How can a binder grip a surface crowded with carboxylates and backbone carbonyls, with only modest nonpolar patches between them? Polar groups that lose water need replacement partners. That is the problem this site on the putative molybdenum cofactor guanylyltransferase from Marinococcus poses for a nanobody. All structures and outcomes here come from computation, not measurement.

Target sequence: MADGIILTGGMSERFGSPKAFAVWKESYFYERAVQALQSEVKTIWIISHPSFAGRIEAGEQVKVREDLPPHQEKGPLAGLFTGLSYTEEEWVFMLPVDMPLITKAEIRFLASYISPETEAVIPEAAGRIAPACGWFHADLLSKAEAQLESGDYRMKKVFSGKEKVIDVNQMYWRPEAFENINTAWQLEELNRKVK

Starting nanobody: QVQLQESGGGLVQAGGSLRLSCAASGSIIIFNAMGWYRQAPGKQRELVAVIKKQDTEYADSVKGRFTISRDNAKNTVYLQMDSLRPEDTAVYYCNAQLGFSPSKTYWGQGTQVTVSS

In silico complex, binder last:
């Protein structure tokens, strides 16, 4: 069994508002992330910015947390550290809210690459890895803590040498599911296609 | 390596209370579990209490009398022992478990608890 981690991000400069509350298909981005994970994991840990944590709906499966001190607002590595600090499961799927097209199908596809020798399974789409999206082993917790303490916030560093990178353009039939939606224009385009 | 140091043991009369502390040399957030075991003379070491990230477990013999807790800021786990009985007399050991592949276990040196009637 596994847990989920949802990264809400903060107040996006390019968005002008929290990405977590952008709307696609009549749901907030964070709600879509919950929908993608809810059948696949035991507990979902939403790592929220403090300014809007109270707006996020919690429940029996969904718990809302903020980055653990002293690592507040240190990017996705701080979010991974925080989520791994709460999970009791060996594996977590981490999902940033700005990837709203990911569903349980993509989560299951990436899970098929989990093996005893790996600590991370992450996608590469359009020639770029998405290092904050994927399956992460709980043994990364101590590495994440040490790296944060050293002031190195690079996600790629924490799993270096124990990752599988999955080229979704070559290995998956729906590579567009891994798109980031980071601007108002991208969101407008996404909503236009729903019609 | 992780070092665990117990304190708070001693002599107490039956019905009394003690609080044991287990100070870790580093962050306790990284452990899957921490807990207390005890060993009386001539007996096997037995679980007393364990605290996990989201749950606690107690041996049946101590339920309702002992409480395990932790303070992540102080890197310390506590065992509050109330309503002590002579059969609680033992050396109490702190224990910590780290990782999954592989899982590693760390032990403290132990602290003596003696409950007189």
């Amino acid at each position: 069994m596994a847990d989920g981690i949802i990264l809400t991000g903060g107040m996006s400069e390019r968005f002008g508002s929290p990405k977590a509350f952008a709307v696609w298909k009549e749901s907030y981005f964070y709600e879509r992330a919950v929908q993608a994970l809810q059948s696949e994991v035991k507990t979902i840990w939403i790592i929220s910015h403090p300014s809007f944590a109270g707006r996020i709906e919690a429940g029996e499966q969904v718990k809302v947390r903020e980055d653990l001190p002293p690592h507040q607002e240190k990017g996705p590595l701080a979010g991974l550290f925080t989520g791994l600090s709460y999970t009791e499961e060996e594996w977590v799927f981490m999902l940033p809210v700005d990837m709203p097209l990911i569903t349980k199908a993509e989560i299951r596809f990436l899970a098929s690459y989990i093996s005893p020798e790996t600590e991370a399974v992450i996608p590469e789409a359009a020639g770029r890895i998405a290092p904050a999206c994927g399956w992460f082993h709980a043994d990364l917790l101590s590495k994440a803590e040490a790296q944060l303490e050293s002031g190195d916030y690079r996600m790629k560093k924490v799993f270096s040498g124990k990752e599988k990178v999955i080229d979704v353009n070559q290995m998956y039939w729906r590579p567009e599911a891994f798109e980031n939606i980071n601007t108002a224009w991208q969101l407008e385009e996404l909503n236009r296609k729903v019609k | 390596q992780v070092q665990l140091q117990e304190s708070g043991g001693g002599l107490v009369q039956a019905g009394g209370s003690l609080r044991l502390s287990c100070a870790a040399s580093g962050s306790i957030i990284i452990f899957n579990a921490m807990g207390w075991y005890r060993q009386a003379p001539g007996k096997q070491r037995e679980l007393v209490a364990v605290i996990k990230k989201q749950d606690t477990e107690y041996a049946d013999s101590v339920k309702g009398r002992f409480t395990i807790s932790r303070d992540n800021a102080k890197n310390t786990v506590y065992l509050q022992m109330d309503s002590l009985r002579p059969e609680d007399t033992a050396v109490y050991y702190c224990n910590a478990q780290l990782g999954f592949s592989p899982s590693k276990t760390y032990w403290g040196q132990g602290t003596q608890v003696t409950v007189s009637s």

Numbering runs sequentially along each chain, not by an antibody scheme. Each candidate is made by editing the parent, the best nanobody so far.

What follows from I30V with S101N, when Ile30 in CDR1 rests against target Leu141 and Ser142, and Ser101 in CDR3 hydrogen-bonds to target Glu90 and, through its backbone, Asp139? The candidate is predicted to bind far more weakly. No reliable pose emerges, so contacts cannot assign the blame.

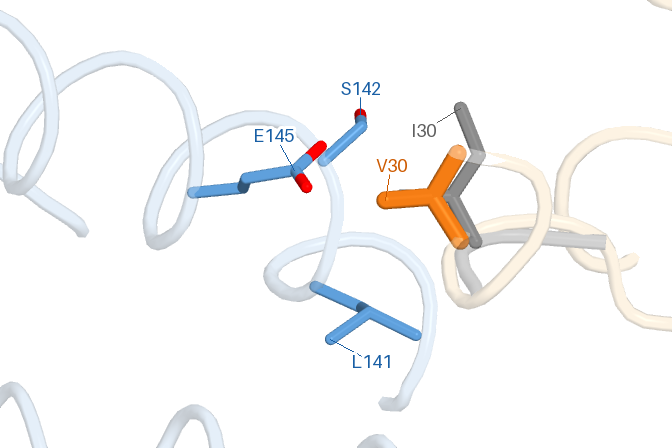
I30V beside target Leu141, Ser142 and Glu145, with the old side chain gray, the new one orange and target residues blue. Each close-up shows one of several predicted models, with close polar atoms joined by dashes; the text counts only contacts that most of the models share.

What about I30H at that leucine contact, plus Q54F in CDR2, where Gln54 touches target Trp45 and Glu88 and hydrogen-bonds to Tyr86's backbone? The pair is expected to reduce affinity greatly, and placement is uncertain. Histidine may be too polar, and phenylalanine cannot supply glutamine's side-chain hydrogen bond.

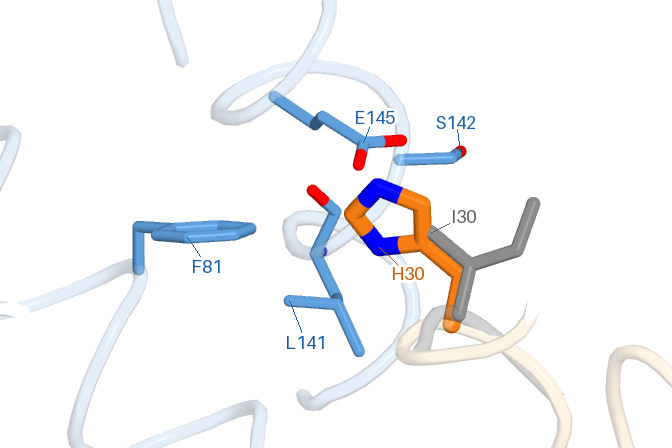
I30H overlaid on the parent's pose, near target Phe81, Leu141, Ser142 and Glu145.

Binder Gly99 grazes target Asp139, and binder Ser101 bonds to target Glu90. How do G99K and S101D fare? Much weaker binding is predicted, without a dependable pose. Aspartate may repel the nearby carboxylates, or lysine may crowd the loop.

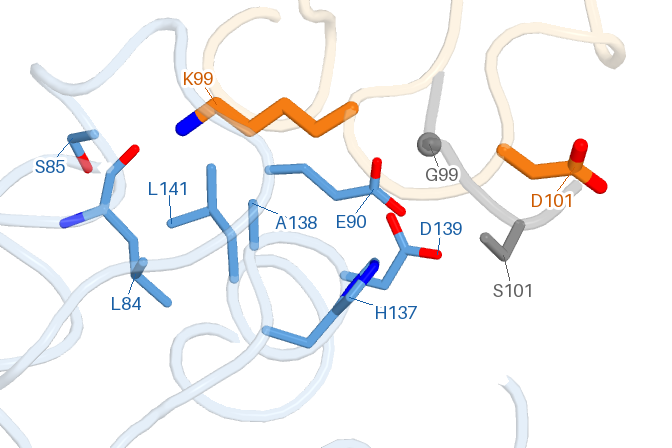
S101D and G99K overlaid on the parent's pose, near target Glu90, His137 and Asp139.

How do S27N and S101T affect two serines that hydrogen-bond to target Glu145 and Glu90, respectively? Predicted affinity is essentially unchanged, and the parent stays. The new amide and hydroxyl keep those bonds, which probably explains the tie, although binder Ile30 also reaches Glu145.

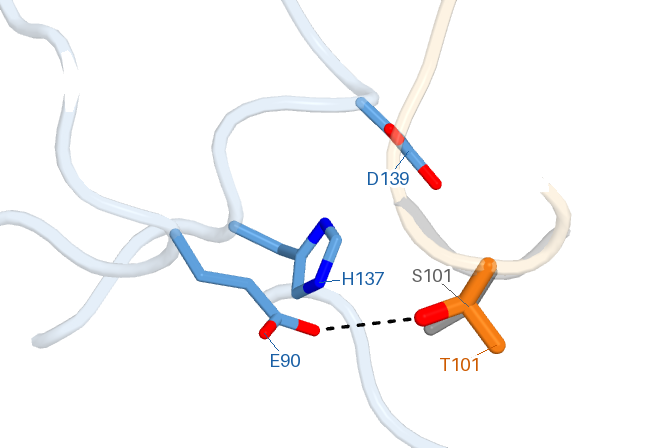
S101T beside target Glu90, His137 and Asp139.

In CDR2, Lys53 hydrogen-bonds to the backbone of target Leu84 and Thr87, while Gln54 lies against target Trp45. What do K53G and Q54K do? They are expected to reduce affinity sharply, leaving no trustworthy pose. A lysine moved one position along presumably cannot serve the same carbonyls.

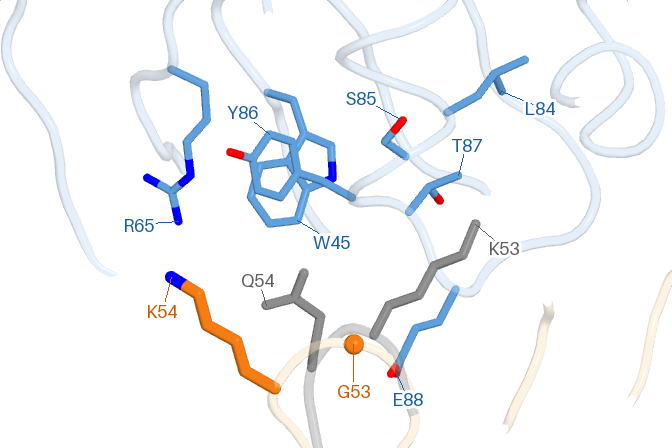
K53G and Q54K overlaid on the parent's pose, near target Trp45 and Leu84 through Glu88.

Suppose K53R alters that backbone-binding lysine, while K104G removes a CDR3 side chain with no lasting target contact? The candidate is predicted to bind much more weakly and cannot be placed reliably. Arginine's broad, flat tip may fit poorly where a compact ammonium sat, though glycine could also loosen CDR3.

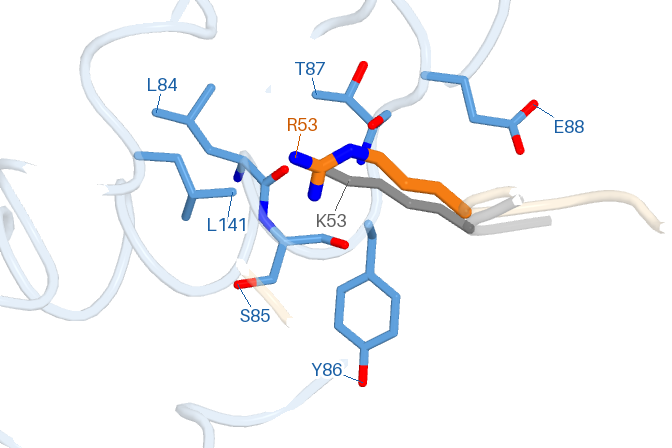
K53R overlaid on the parent's pose, near target Leu84 through Glu88.

What happens when I30V shortens the side chain against target Leu141 and Ser142, and N32R replaces a CDR1 residue lacking steady contact? The pair is expected to enhance affinity, and both edits enter the parent. Val30 keeps those partners and adds target Glu145, while Arg32 finds no stable partner. Binder Lys53 trades target Thr87's backbone for Ser85's, and binder Ser101 loses its Glu90 bond.

Arginine may attract the acidic surface from a distance, but neither edit is isolated. Valine's acceptance here does cast suspicion on the earlier S101N.

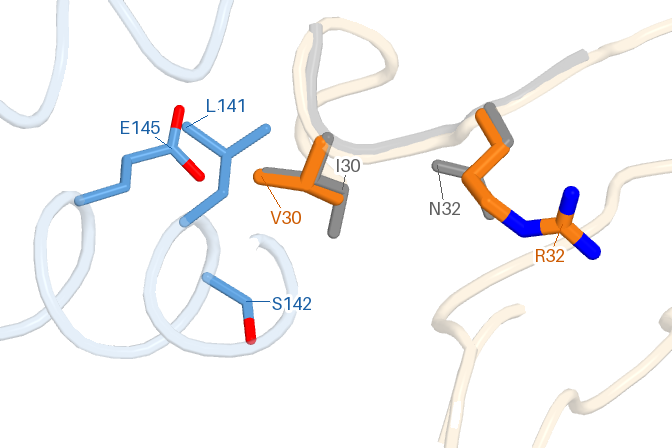
I30V and N32R with target Leu141, Ser142 and Glu145.

In CDR3, Phe100 lies against target Glu89, Glu90, His137 and Ala138, and Ser101 retains only its backbone bond to target Asp139. What comes of F100M with S101R? This candidate is predicted to bind more tightly and becomes the parent. Met100 keeps all those partners except Glu89, and both backbone bonds to Asp139 persist, though binder Ile29 loses target Ser85.

Arg101 hydrogen-bonds to target His137 and the backbone of Ser115, Pro116 and Thr118, while leaning on Pro116 and His137. Its long reach and multiple donors plausibly drive the gain, although methionine may contribute.

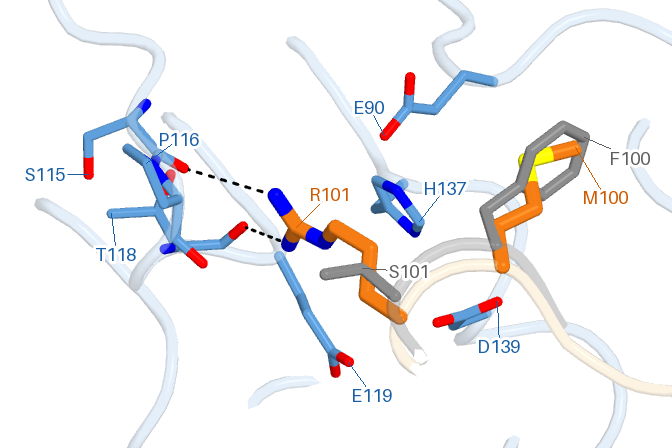
F100M and S101R with target Glu90, Ser115, Pro116, Thr118, His137 and Asp139.

Binder Val30 touches target Leu141, Ser142 and Glu145, and binder Lys52 brushes target Glu88. Where do V30R and K52H lead? Predicted affinity falls steeply, with no settled pose. Arginine may be too bulky and polar beside Leu141, and losing lysine's charge could also matter.

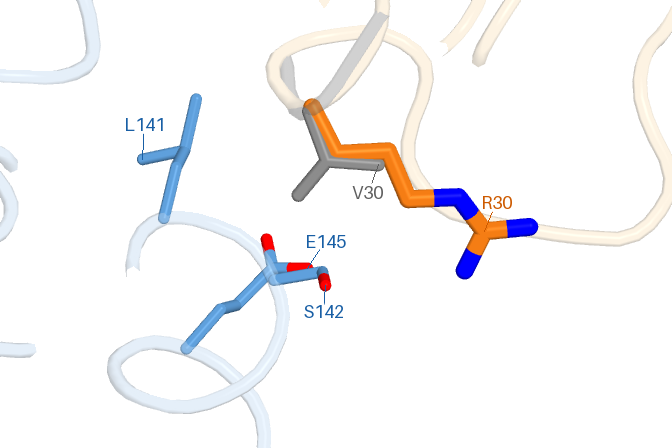
V30R overlaid on the parent's pose, near target Leu141, Ser142 and Glu145.

What if S27G removes the hydroxyl bonded to target Glu145, while V30T introduces one beside target Leu141? Binding is predicted to be far weaker, and the pose is unresolved. Threonine is close to valine in shape, so polarity is a suspect, as is the lost serine bond.

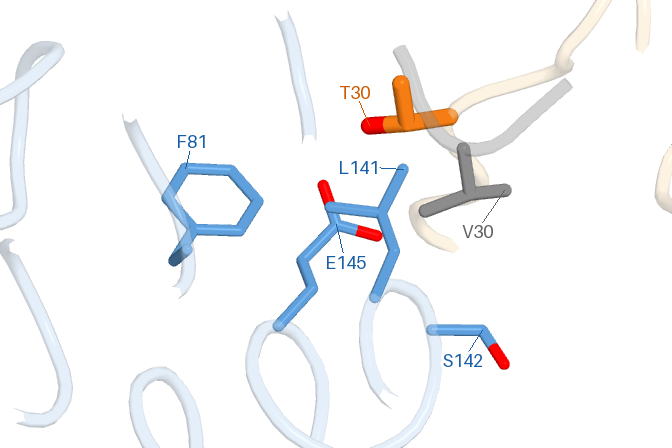
V30T overlaid on the parent's pose, near target Phe81, Leu141, Ser142 and Glu145.

How about V30N at the same patch, with R101Y replacing the arginine that reaches target Ser115, Pro116 and Thr118? These edits are expected to reduce affinity severely. No convincing pose results, but asparagine seems ill suited to leucine, and tyrosine lacks arginine's multiple donors.

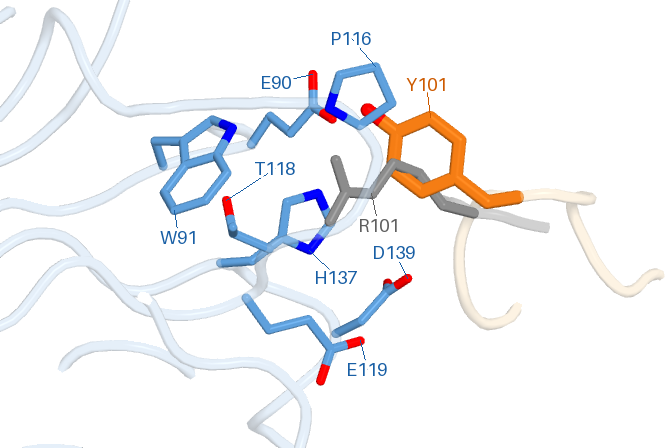
R101Y overlaid on the parent's pose, near target Glu90, Pro116, Thr118 and His137.

Binder Lys53 now bonds to the backbone of target Leu84 and Ser85, while binder Gly99 skims target Asp139. What is the effect of K53H and G99H? Far weaker binding is predicted, with uncertain placement. Shorter and mostly neutral, histidine probably cannot stand in for lysine, though replacing glycine may hurt too.

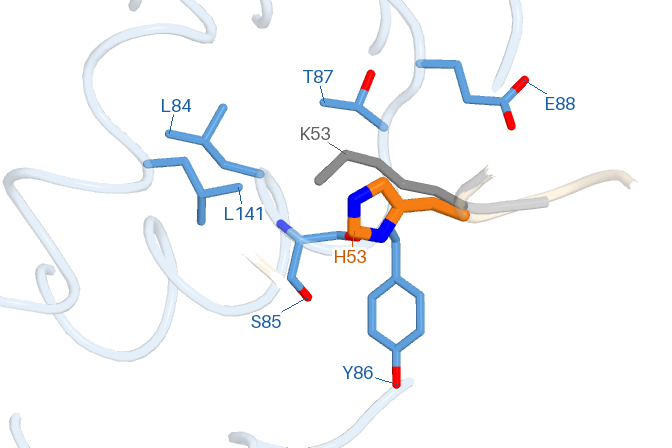
K53H overlaid on the parent's pose, near target Leu84 through Glu88.

What if V30A trims the contact with target Leu141, Ser142 and Glu145, and M100F restores the ring beside target Glu90, His137 and Ala138? The candidate is predicted to bind more weakly. Ala30 retains only Leu141, and binder Lys53 loses its Ser85 bond. Phe100 regains target Glu89, binder Ile29 regains Ser85, and binder Arg101 forms a salt bridge with Glu90, but these gains apparently fail to compensate.

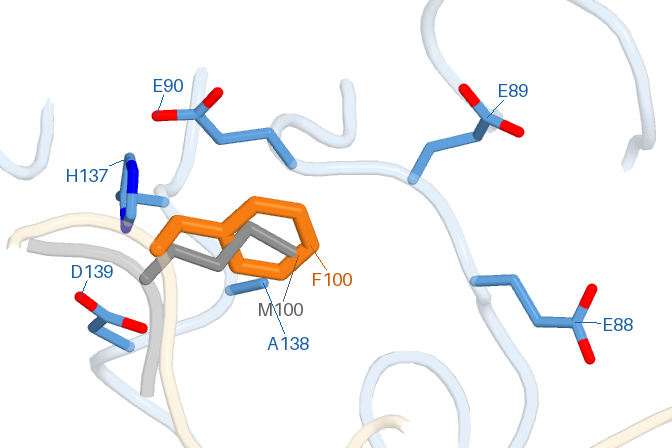
M100F beside target Glu89, Glu90, His137 and Ala138.

Binder Gln54 bonds to target Tyr86's backbone and touches Trp45 and Glu88, the last of which binder Asp55 scarcely reaches. How do Q54R and D55Y compare? They are expected to reduce affinity. Arg54 keeps Trp45 and bonds to target Thr43, but gives up the Tyr86 bond and Glu88 packing. Tyr55 stays peripheral, and binder Lys53 loses its Ser85 bond. A poorer hold on the target backbone is the likely cost.

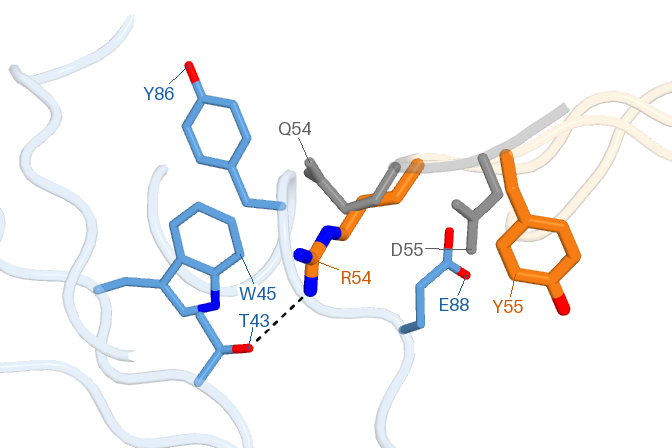
Q54R and D55Y with target Thr43, Trp45, Tyr86 and Glu88.

What results from K53R and R101P, which replace the donors to the target backbone around Leu84 and Pro116? Predicted binding is much weaker, with no credible pose. Proline lacks both arginine's side-chain donors and a backbone NH for target Asp139, which may compound any misfit at position 53.

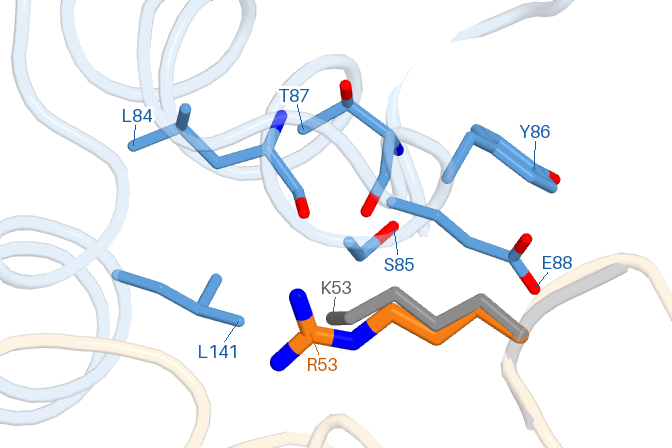
K53R overlaid on the parent's pose, near target Leu84 through Glu88.

And S27N with G99S, at the hydrogen bond to target Glu145 and the glancing contact with target Asp139? Expected affinity stays about level, so the parent is kept. Both contacts survive, and binder Arg32 and Asp55 gain hydrogen bonds with target Glu88. Binder Val30, Lys53 and Met100 lose their respective contacts with target Leu141, Leu84 and Ala138, perhaps cancelling the benefit.

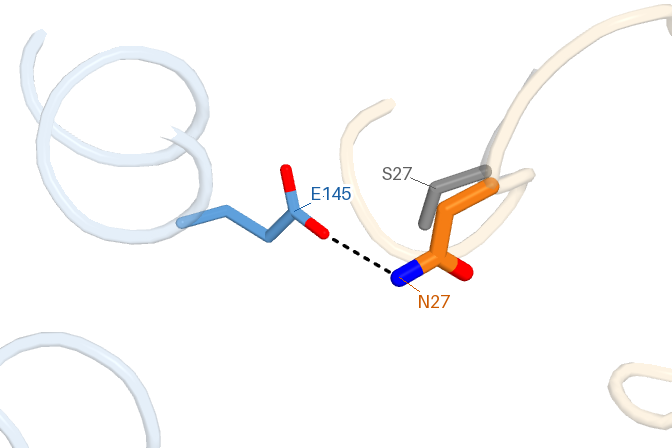
S27N beside target Glu145.

What does K53R do alongside R101H, given the lysine's bonds to target Leu84 and Ser85 and the arginine's network around target Pro116 and His137? The pair is expected to reduce affinity greatly, and no pose is secure. Histidine probably cannot span that network, though either edit could be responsible.

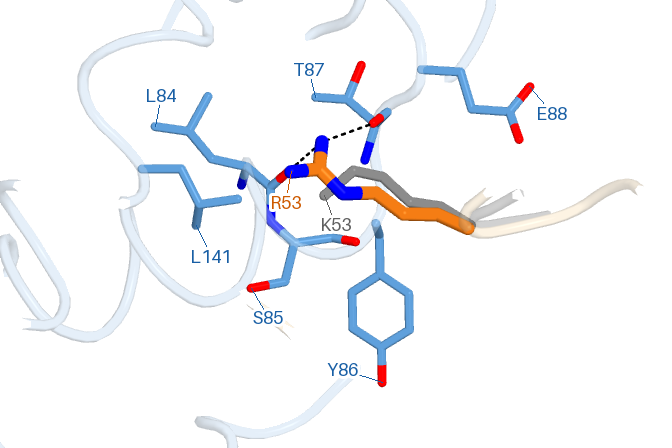
K53R with target Leu84 through Glu88 and Leu141.

The best design overall carries I30V, N32R, F100M and S101R. Its interface is confidently modelled, and it is predicted to bind far more tightly than the starting nanobody.

Final sequence: QVQLQESGGGLVQAGGSLRLSCAASGSIIVFRAMGWYRQAPGKQRELVAVIKKQDTEYADSVKGRFTISRDNAKNTVYLQMDSLRPEDTAVYYCNAQLGMRPSKTYWGQGTQVTVSS

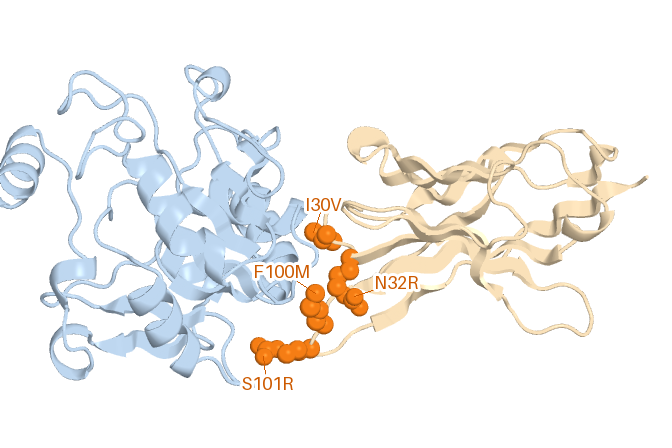
The final complex, with the target pale blue, the binder pale orange and side chains that differ from the start as orange spheres.

The predictions favor a binder that places hydrogen-bond donors precisely on this target's backbone: Lys53 at target Leu84 and Ser85, Gln54 at target Tyr86, and Arg101 at target Ser115, Pro116 and Thr118. The binder's own backbone answers target Glu88 and Asp139. Binder position 30 suits a branched nonpolar side chain against target Leu141, position 100 a sizeable nonpolar one such as methionine over target His137 and Ala138, and position 27 a small polar one, serine or asparagine, for target Glu145. Binder Arg32 may add useful charge.

Because the edits come in pairs, individual blame remains an inference. Still, the predictions disfavor candidates with polar residues or alanine at position 30, any tested replacement of Lys53 or Gln54, or the loss of Arg101. Adding positive charge is not enough on this acidic surface, where reach and shape appear to matter as well.